# Design review: a nanobody against a DUF7147 protein

The target is a DUF7147 domain-containing protein from Bacillaceae, possibly one domain of it: MNQRVIKLGNGYADFFELMELAVTNQSRLIACFQLETLDDRISLGIVLKPAKHPSTFMPIYLCLEGFKRDSKRVHQFQEFANQEGHTLHTVAVKPLNLFYDDEQYARYLIGLLRSQRVLPPMG

The starting design is a 114-residue nanobody (VHH): QVQLVESGGGLVQVGGSLRLSCVVSGSVLPANFLGWYRQAPGKRREMVADISTLGKIFYAGSVKGRFTISRDNAKKTSYLQMNNVKPEDTGVYYCRLDSIREYWGQGTQVTVSS

Computed backbone of the complex, before any changes:
Amino acid sequence: MNQRVIKLGNGYADFFELMELAVTNQSRLIACFQLETLDDRISLGIVLKPAKHPSTFMPIYLCLEGFKRDSKRVHQFQEFANQEGHTLHTVAVKPLNLFYDDEQYARYLIGLLRSQRVLPPMG
Amino acid sequence: QVQLVESGGGLVQVGGSLRLSCVVSGSVLPANFLGWYRQAPGKRREMVADISTLGKIFYAGSVKGRFTISRDNAKKTSYLQMNNVKPEDTGVYYCRLDSIREYWGQGTQVTVSS
Repeated sequence: MNQRVIKLGNGYADFFELMELAVTNQSRLIACFQLETLDDRISLGIVLKPAKHPSTFMPIYLCLEGFKRDSKRVHQFQEFANQEGHTLHTVAVKPLNLFYDDEQYARYLIGLLRSQRVLPPMG
Repeated sequence: QVQLVESGGGLVQVGGSLRLSCVVSGSVLPANFLGWYRQAPGKRREMVADISTLGKIFYAGSVKGRFTISRDNAKKTSYLQMNNVKPEDTGVYYCRLDSIREYWGQGTQVTVSS
């Protein structure tokens, strides 16, 4: 199973897009996660099953490093995950600015999320 | 469609109390914030208090200890209890629902007189 990080941006409008994706694709939603850097930069993300046809990948939608730990957006996301019966996975991560480009970050993130069982073992 | 209707505004004496209510109609996601912003003439709109569906509360520093926000999810209503009001609390109070989109009420005037 191919897994692909899809970056939405780091602002309020991008958060609303993430939530809209989660709501409109609720039957495909398999995980909600929160990434935390040491300096309190929070990313929020969801993992969806592949779309039926002709999809060949599992999308990982991500709002990258736009939030703080005790902010309204983080609490709203946590409450959404709880109300939908999903475990919210909190994962410590290296900040984006330590990576050469988005491709390197995406490979790092996918490997980490697999090791934390946020992503399923089967592809 | 989602609509927000505020009530409870009016004239209140310095040191007095006033209770604002906001009723939400329409379909909204369970995970939201339903709170209050205010705007004084010539100033930008500012957050006063906000409360999530599960009860997480935020207050502006200027109202903390004097105002209390609450909500009744069954009635889809947010309440702002304003105690020990000051002249600085004068303004139009807007209800805001923050879900996958933001929604605003039309506002209710609060005027604090000496």

Residues are numbered sequentially along each chain, with no antibody scheme. All structures and outcomes here are computational predictions, assessed at the interface, and none has been measured.

The site is mostly helical. One stretch of the target presents Tyr12, Phe16, Met19, Glu20 and Val23. Another runs from the loop residues Asp70 and Ser71 into a helix that is basic at one end (Lys72, Arg73), passes through His75, Gln76, Glu79 and Phe80, and reaches Gln83 and Glu84.

Each trial makes a pair of mutations in the binder and is compared with the baseline, the best design up to that point. A variant is carried forward only if it ranks higher.

## The Lys72 patch and neighboring loops

Trial 1 pairs F58G with D98L and ranks lower than the starting design. In the baseline, the binder's Phe58 (CDR2) rests against target Lys72, while its Asp98 (CDR3) forms salt bridges with Lys72 and Arg73. Glycine removes the ring and leucine removes the charge, so this basic patch probably loses support from both loops. The variant cannot be placed reliably on the target.

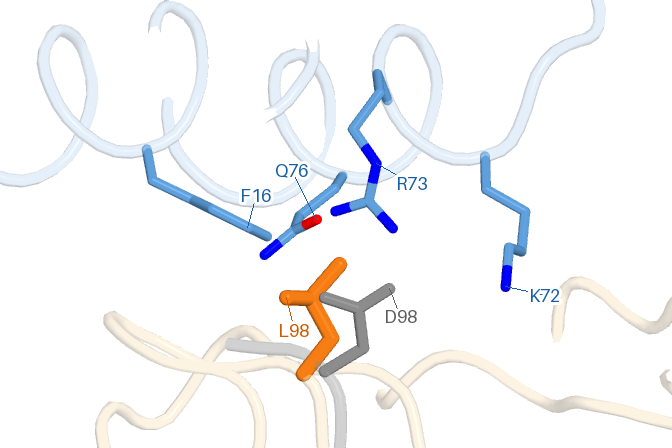
D98L near target Lys72 and Arg73, with the variant laid onto the earlier pose (old side chain gray, new one orange, target residues blue). The close-ups each come from a single predicted structure, whose polar contacts are dashed; some don't hold up in repeat predictions, and the text doesn't count them.

A31Q and K56P, in trial 2, are predicted to impair binding. The binder's Ala31 (CDR1) sits against target Glu79 and Phe80, with backbone hydrogen bonds to Gln76 and Gln83, and glutamine may crowd that close fit. In CDR2, proline constrains the backbone and gives up Lys56's salt bridge to target Asp70. No dependable pose emerges to separate these effects.

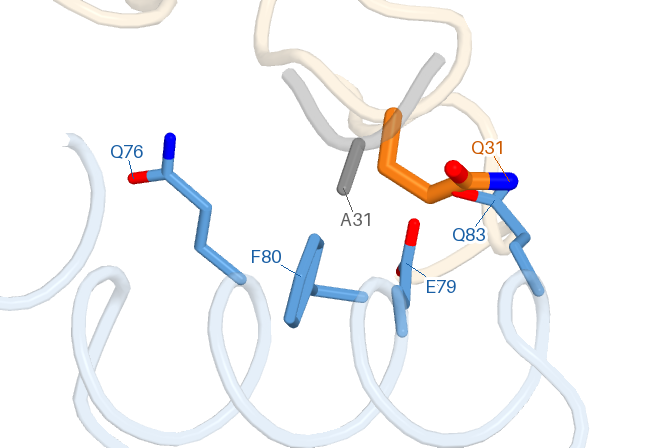
A31Q near target Gln76, Glu79, Phe80 and Gln83, overlaid on the earlier pose.

With F58P and R101L, trial 3 ranks lower. Proline cannot reproduce the binder's aromatic contact with target Lys72 and may distort its own strand. The binder's Arg101 (CDR3) only grazes target Phe16 and Glu20, although leucine removes a charge suited to that glutamate. The variant's placement is uncertain.

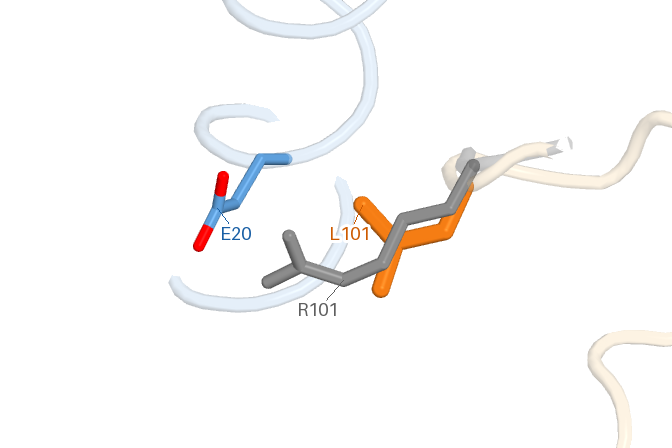
R101L beside target Glu20, overlaid on the earlier pose.

Trial 4 combines P30M and F58W, which are predicted to diminish binding and yield no clear pose. The binder's Pro30 (CDR1) just brushes target Gln83, so the contacts say little about methionine there. Tryptophan keeps position 58 aromatic, but its larger ring may fit poorly against target Lys72.

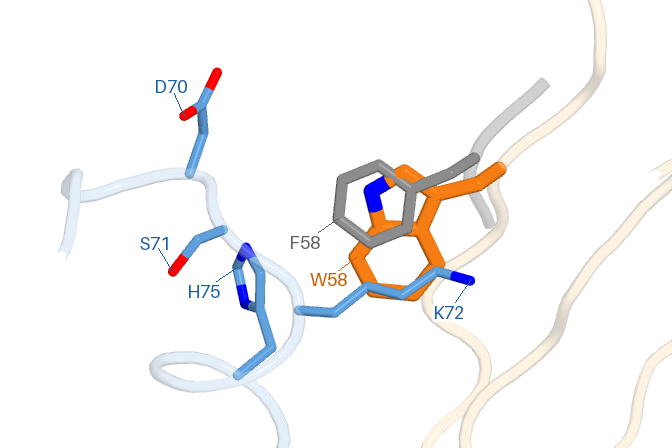
F58W beside target Asp70, Ser71, Lys72 and His75.

F33H with R101F ranks lower in trial 5, without a trustworthy pose. The binder's Phe33 (CDR1) lies against target Lys72, and the smaller, more polar histidine may be a poorer partner for lysine's hydrocarbon stem. Position 101 again loses its charge near target Glu20, so either mutation could be responsible.

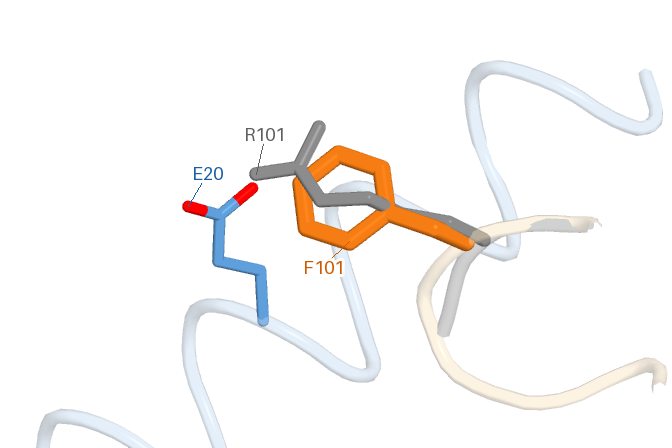
R101F beside target Glu20, overlaid on the earlier pose.

## CDR2 along His75 and Glu79

Trial 6 introduces L29F and L54Y, and the pair is predicted to impair binding. The binder's Leu29 (CDR1) touches target Val23. Its Leu54 (CDR2) lies against target Glu79 and hydrogen-bonds to it through the backbone. Both replacements add aromatic bulk, which could upset either fit, but the variant's position is too uncertain to say which.

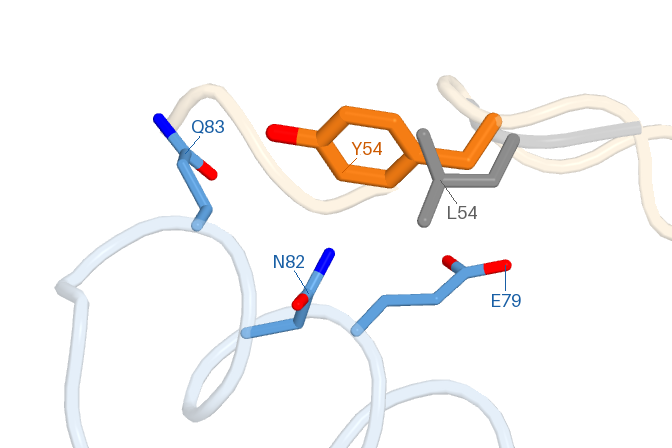
L54Y near target Glu79, Asn82 and Gln83.

K56R and D98F make up trial 7, which ranks lower and has no reliable pose. Arginine preserves the charge with which the binder's Lys56 pairs with target Asp70. Phenylalanine is the more drastic change: like leucine in trial 1, it removes the binder's acid facing target Lys72 and Arg73. That shared loss is a plausible cause, though neither trial isolates it.

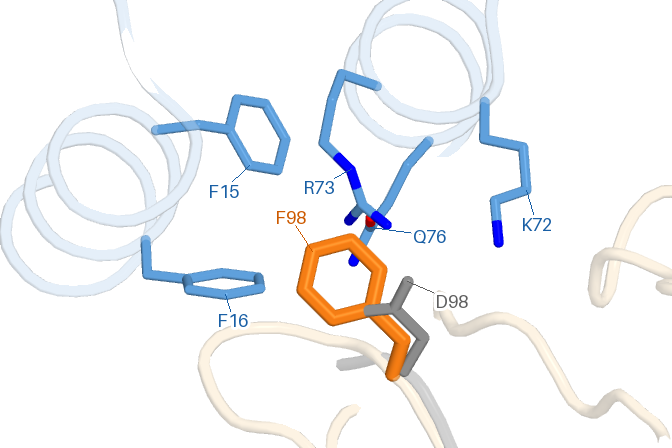
D98F near target Phe16, Lys72 and Arg73, overlaid on the earlier pose.

In trial 8, S52F and T53P are predicted to diminish binding. Both CDR2 residues hydrogen-bond to target Glu79 in the baseline, Ser52 through its side chain and Thr53 through its backbone. Phenylalanine has no hydroxyl and proline has no backbone NH, so the glutamate presumably loses these donors. The variant settles into no convincing pose.

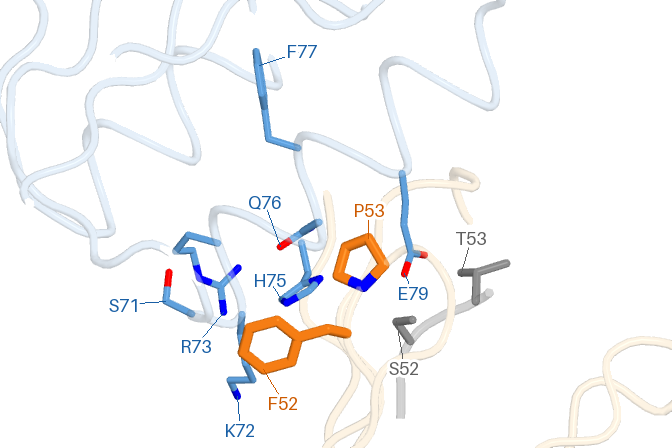
S52F and T53P near target His75, Gln76 and Glu79, overlaid on the earlier pose.

Trial 9 joins L29F to K56V and ranks higher, so both mutations enter the baseline. The binder's Phe29 keeps the contact with target Val23 and also reaches Phe80, a suitably nonpolar neighbor. Val56 gives up the salt bridge to target Asp70 but stays against His75, which the binder's Phe58 now touches too. That salt bridge therefore looks dispensable, and a compact side chain may let CDR2 fit better around the histidine. Since L29F is tolerated here, L54Y becomes the likelier culprit in trial 6.

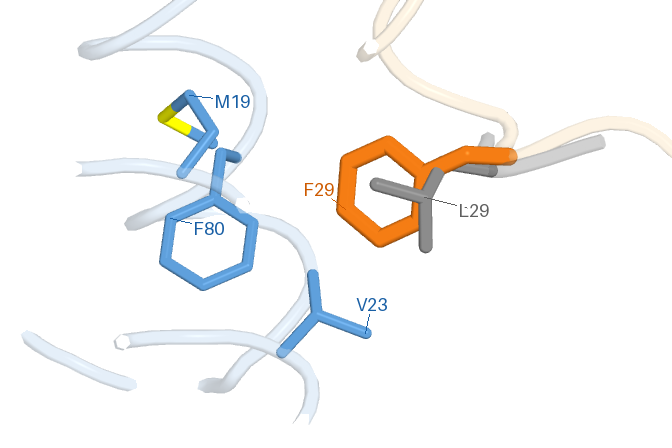
L29F near target Met19, Val23 and Phe80.

L54V and R96S, in trial 10, rank far lower than this new baseline. Valine is shorter than the binder's Leu54 and branches near the backbone, which may disturb the packing and hydrogen bond to target Glu79. Serine removes the binder's Arg96 (CDR3) from beside the like-charged target Lys72. That might seem a relief, yet no credible pose remains, so any benefit is outweighed or the arginine has another role.

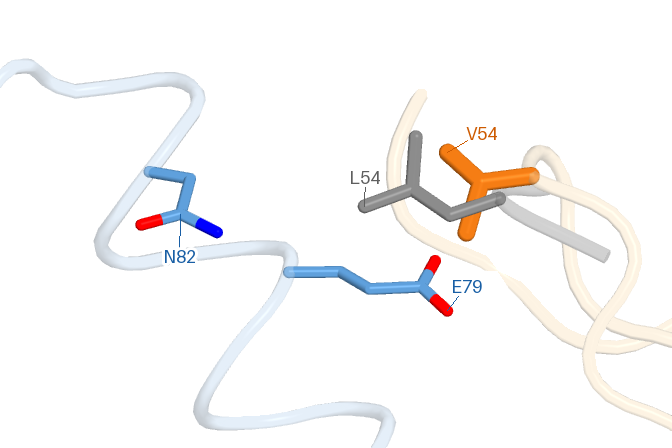
L54V beside target Glu79 and Asn82.

## The edges at Gln83 and Phe16

Trial 11 brings in P30E and E102P, which are predicted to boost binding greatly and are both kept. The binder's Glu30 lies against target Gln83, much as Pro30 does in the baseline. The clearer change is in CDR3, where Glu102 has no consistent partner but Pro102 rests on target Phe16. Proline's ring suits an aromatic face and may also steady the loop.

Nearby, the binder's Ile100 gains contact with target Glu20, and its Arg96 no longer sits close to target Lys72. These shifts suggest a better-seated CDR3, although a contribution from P30E cannot be excluded.

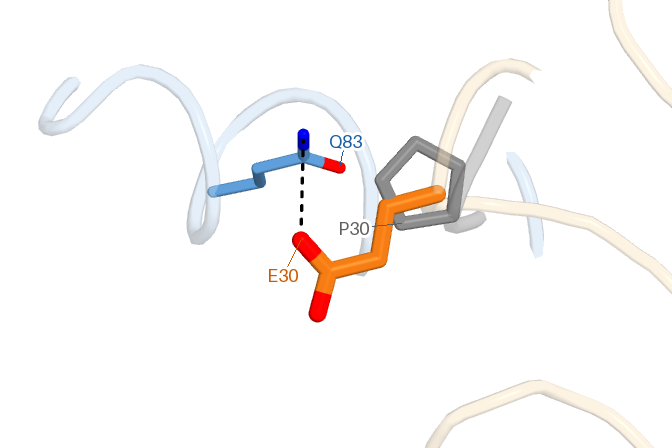
P30E beside target Gln83.

With F29L and E30R, trial 12 is predicted to improve binding and becomes the baseline. The binder's Arg30 keeps the packing against target Gln83, adds a hydrogen bond to its backbone and forms a salt bridge with Glu84. A long, positive side chain suits this acidic end of the helix, making it the likelier source of the gain.

The restored Leu29 still touches target Val23 and Phe80, though it lacks Phe29's reach to Gln83, so an aromatic ring seems unnecessary there. Elsewhere, the binder's Arg96 gains contact with target Tyr12, while its Ile100 loses touch with target Met19 and Glu20.

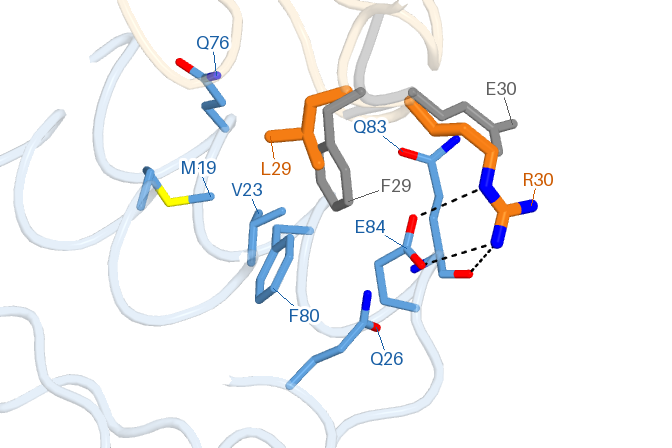
F29L and E30R near target Val23, Phe80, Gln83 and Glu84.

## The center, from Asp70 to Glu79

Trial 13 tests F58M with P102V and ranks far lower, with no secure placement. The binder's Phe58 by now spans target Asp70, Ser71, Lys72 and His75, while its Pro102 covers target Phe16. Both replacements are nonpolar, but methionine lacks the flat ring and valine lacks proline's backbone constraint. Shape may matter at these positions as much as hydrophobicity.

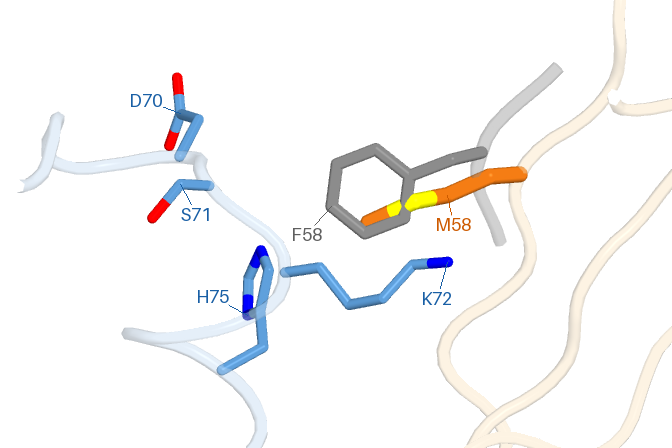
F58M beside target Asp70, Ser71, Lys72 and His75.

A31Y and F33D are predicted to impair binding in trial 14, and the pose shifts. The binder's Tyr31 leaves alanine's spot by target Glu79 and Phe80 for Phe15, Phe16, Met19 and Val23, with hydrogen bonds to Glu20 and Gln76. Where Phe33 rests on target Lys72, His75 and Gln76, Asp33 forms salt bridges with Lys72 and Arg73, hydrogen-bonds to Gln76 and touches Phe16.

These new contacts come at a price. The binder's Leu29 moves from target Val23 and Phe80 to Phe16 and Glu20, and its Arg30 trades the Glu84 salt bridge for a backbone hydrogen bond to Glu20. Tyrosine may be too large for alanine's place, and attractive local pairings apparently do not repay the displacement of CDR1.

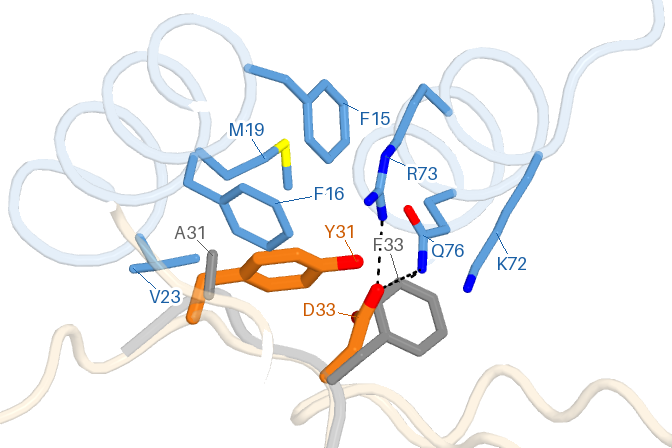
A31Y and F33D near target Phe16, Met19, Lys72 and Arg73, with the old binder laid onto the new pose.

Trial 15, carrying D50K and V56R, is predicted to diminish binding sharply. The binder's Asp50 (CDR2) forms a salt bridge with target Lys72, so lysine there would replace attraction with repulsion. Arginine also puts a long, charged chain where Val56 meets target His75. The charge reversal is the stronger suspect, since the starting design accommodates a basic residue at 56, but there is no firm pose to confirm it.

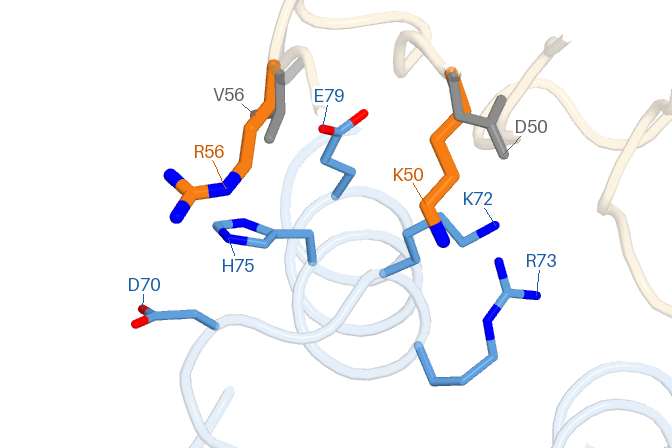
V56R and D50K near target Asp70, Lys72 and His75, overlaid on the earlier pose.

V56K together with F58D ranks far lower in trial 16 and cannot be positioned with confidence. Lysine restores the binder's original residue beside target His75. Aspartate could in principle pair with target Lys72, but it strips away Phe58's broad packing surface and brings a negative charge near target Asp70, which probably costs more.

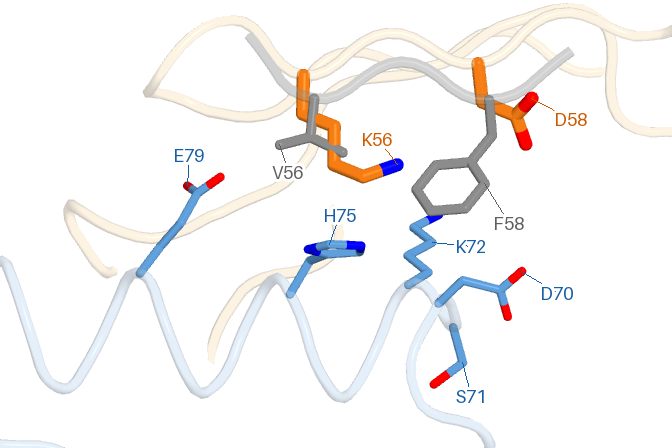
F58D and V56K near target Asp70, Lys72 and His75.

In trial 17, S52V and F58L are predicted to impair binding severely, and the pose is unresolved. Valine cannot make the hydrogen bond from the binder's Ser52 to target Glu79. Leucine stays nonpolar but offers less surface than Phe58 to target Lys72 and His75. Glycine, proline, tryptophan, methionine, aspartate and leucine at 58 all appear in lower-ranking variants, though always alongside another mutation.

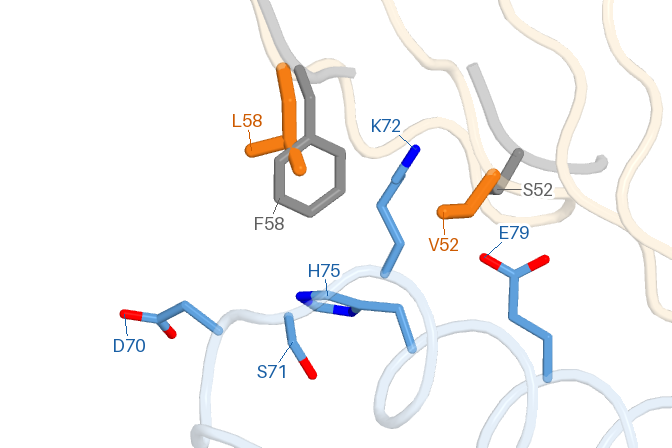
F58L and S52V near target Lys72, His75 and Glu79, overlaid on the earlier pose.

Trial 18 makes the CDR1 mutations N32L and F33W, and ranks far lower. The binder's Asn32 scarcely meets target Gln76, so contacts do not explain any effect of leucine. Tryptophan may overfill the space that the binder's Phe33 occupies against target Lys72, His75 and Gln76. The prediction offers no reliable pose.

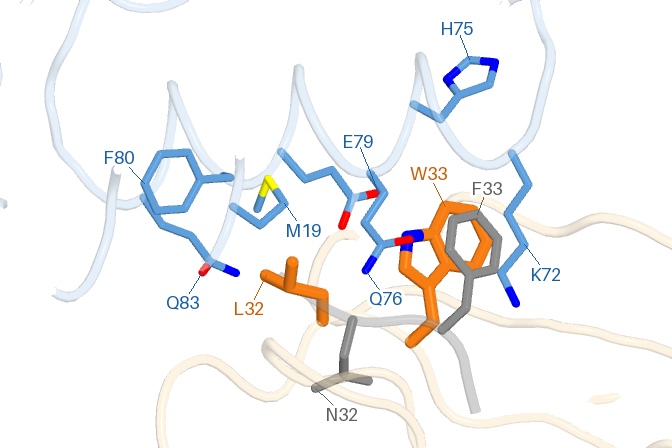
F33W and N32L near target Lys72, His75 and Gln76.

F33Y and S52T, in trial 19, are predicted to diminish binding markedly, again with uncertain placement. Both are conservative: tyrosine adds a hydroxyl to the binder's ring beside target Lys72 and His75, and threonine adds a methyl next to the hydroxyl serving target Glu79. The old contacts do not readily explain so large a drop, but at least one position may have little room to spare.

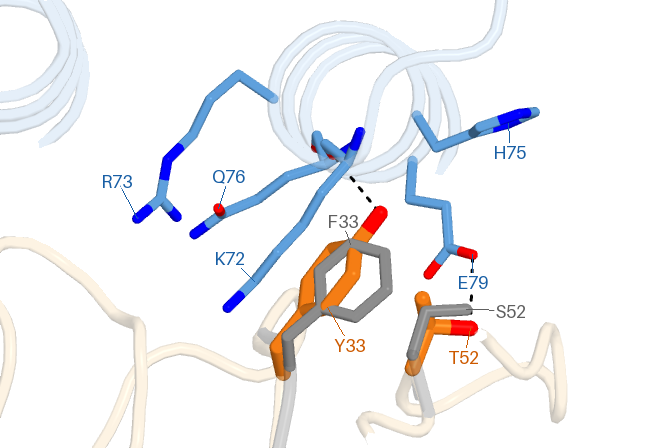
F33Y and S52T near target Lys72, His75, Gln76 and Glu79.

## The interface as a whole

The best design overall comes from trial 12: QVQLVESGGGLVQVGGSLRLSCVVSGSVLRANFLGWYRQAPGKRREMVADISTLGVIFYAGSVKGRFTISRDNAKKTSYLQMNNVKPEDTGVYYCRLDSIRPYWGQGTQVTVSS

It differs from the start by P30R, K56V and E102P, ranks far higher, and has a confidently predicted interface.

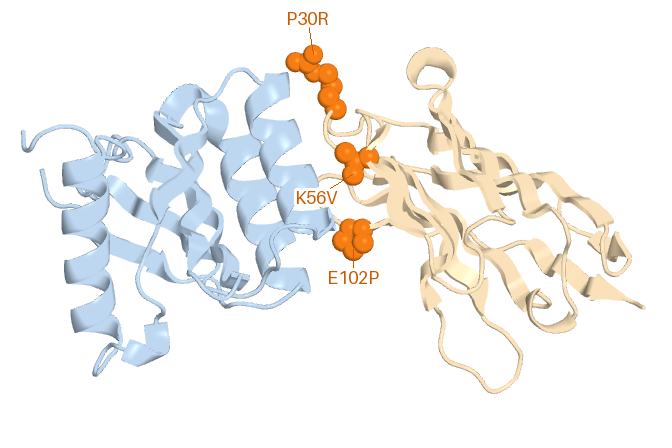
The final complex, with the target pale blue, the binder pale orange and side chains that differ from the start as orange spheres.

At the center, the predictions favor surrounding the target's Lys72 and Arg73 with both acids and rings. The binder's Asp50 pairs with Lys72 and its Asp98 with Arg73, while framework Tyr37 hydrogen-bonds to Lys72. Phenylalanines at binder positions 33 and 58 cover Lys72 and His75, with compact Val56 alongside.

Farther along that helix, they favor small residues and hydrogen bonds. The binder's Ala31 fits closely and bonds through its backbone to target Gln76 and Gln83, while its Ser52 hydroxyl and Leu54 backbone serve target Glu79.

At the edges, they favor a nonpolar binder residue at 29 for target Val23 and Phe80, arginine at 30 for Gln83 and Glu84, and proline at 102 for Phe16. In the final model, the binder's Arg96 also hydrogen-bonds to target Tyr12, and its Arg101 forms a salt bridge with target Glu20.

The predictions argue against removing the binder's acids at 50 and 98, enlarging 31 or 52, or replacing Phe33, Leu54 or Phe58, even with similar residues. Because every mutation is tested with a partner, these position-by-position preferences remain inferences.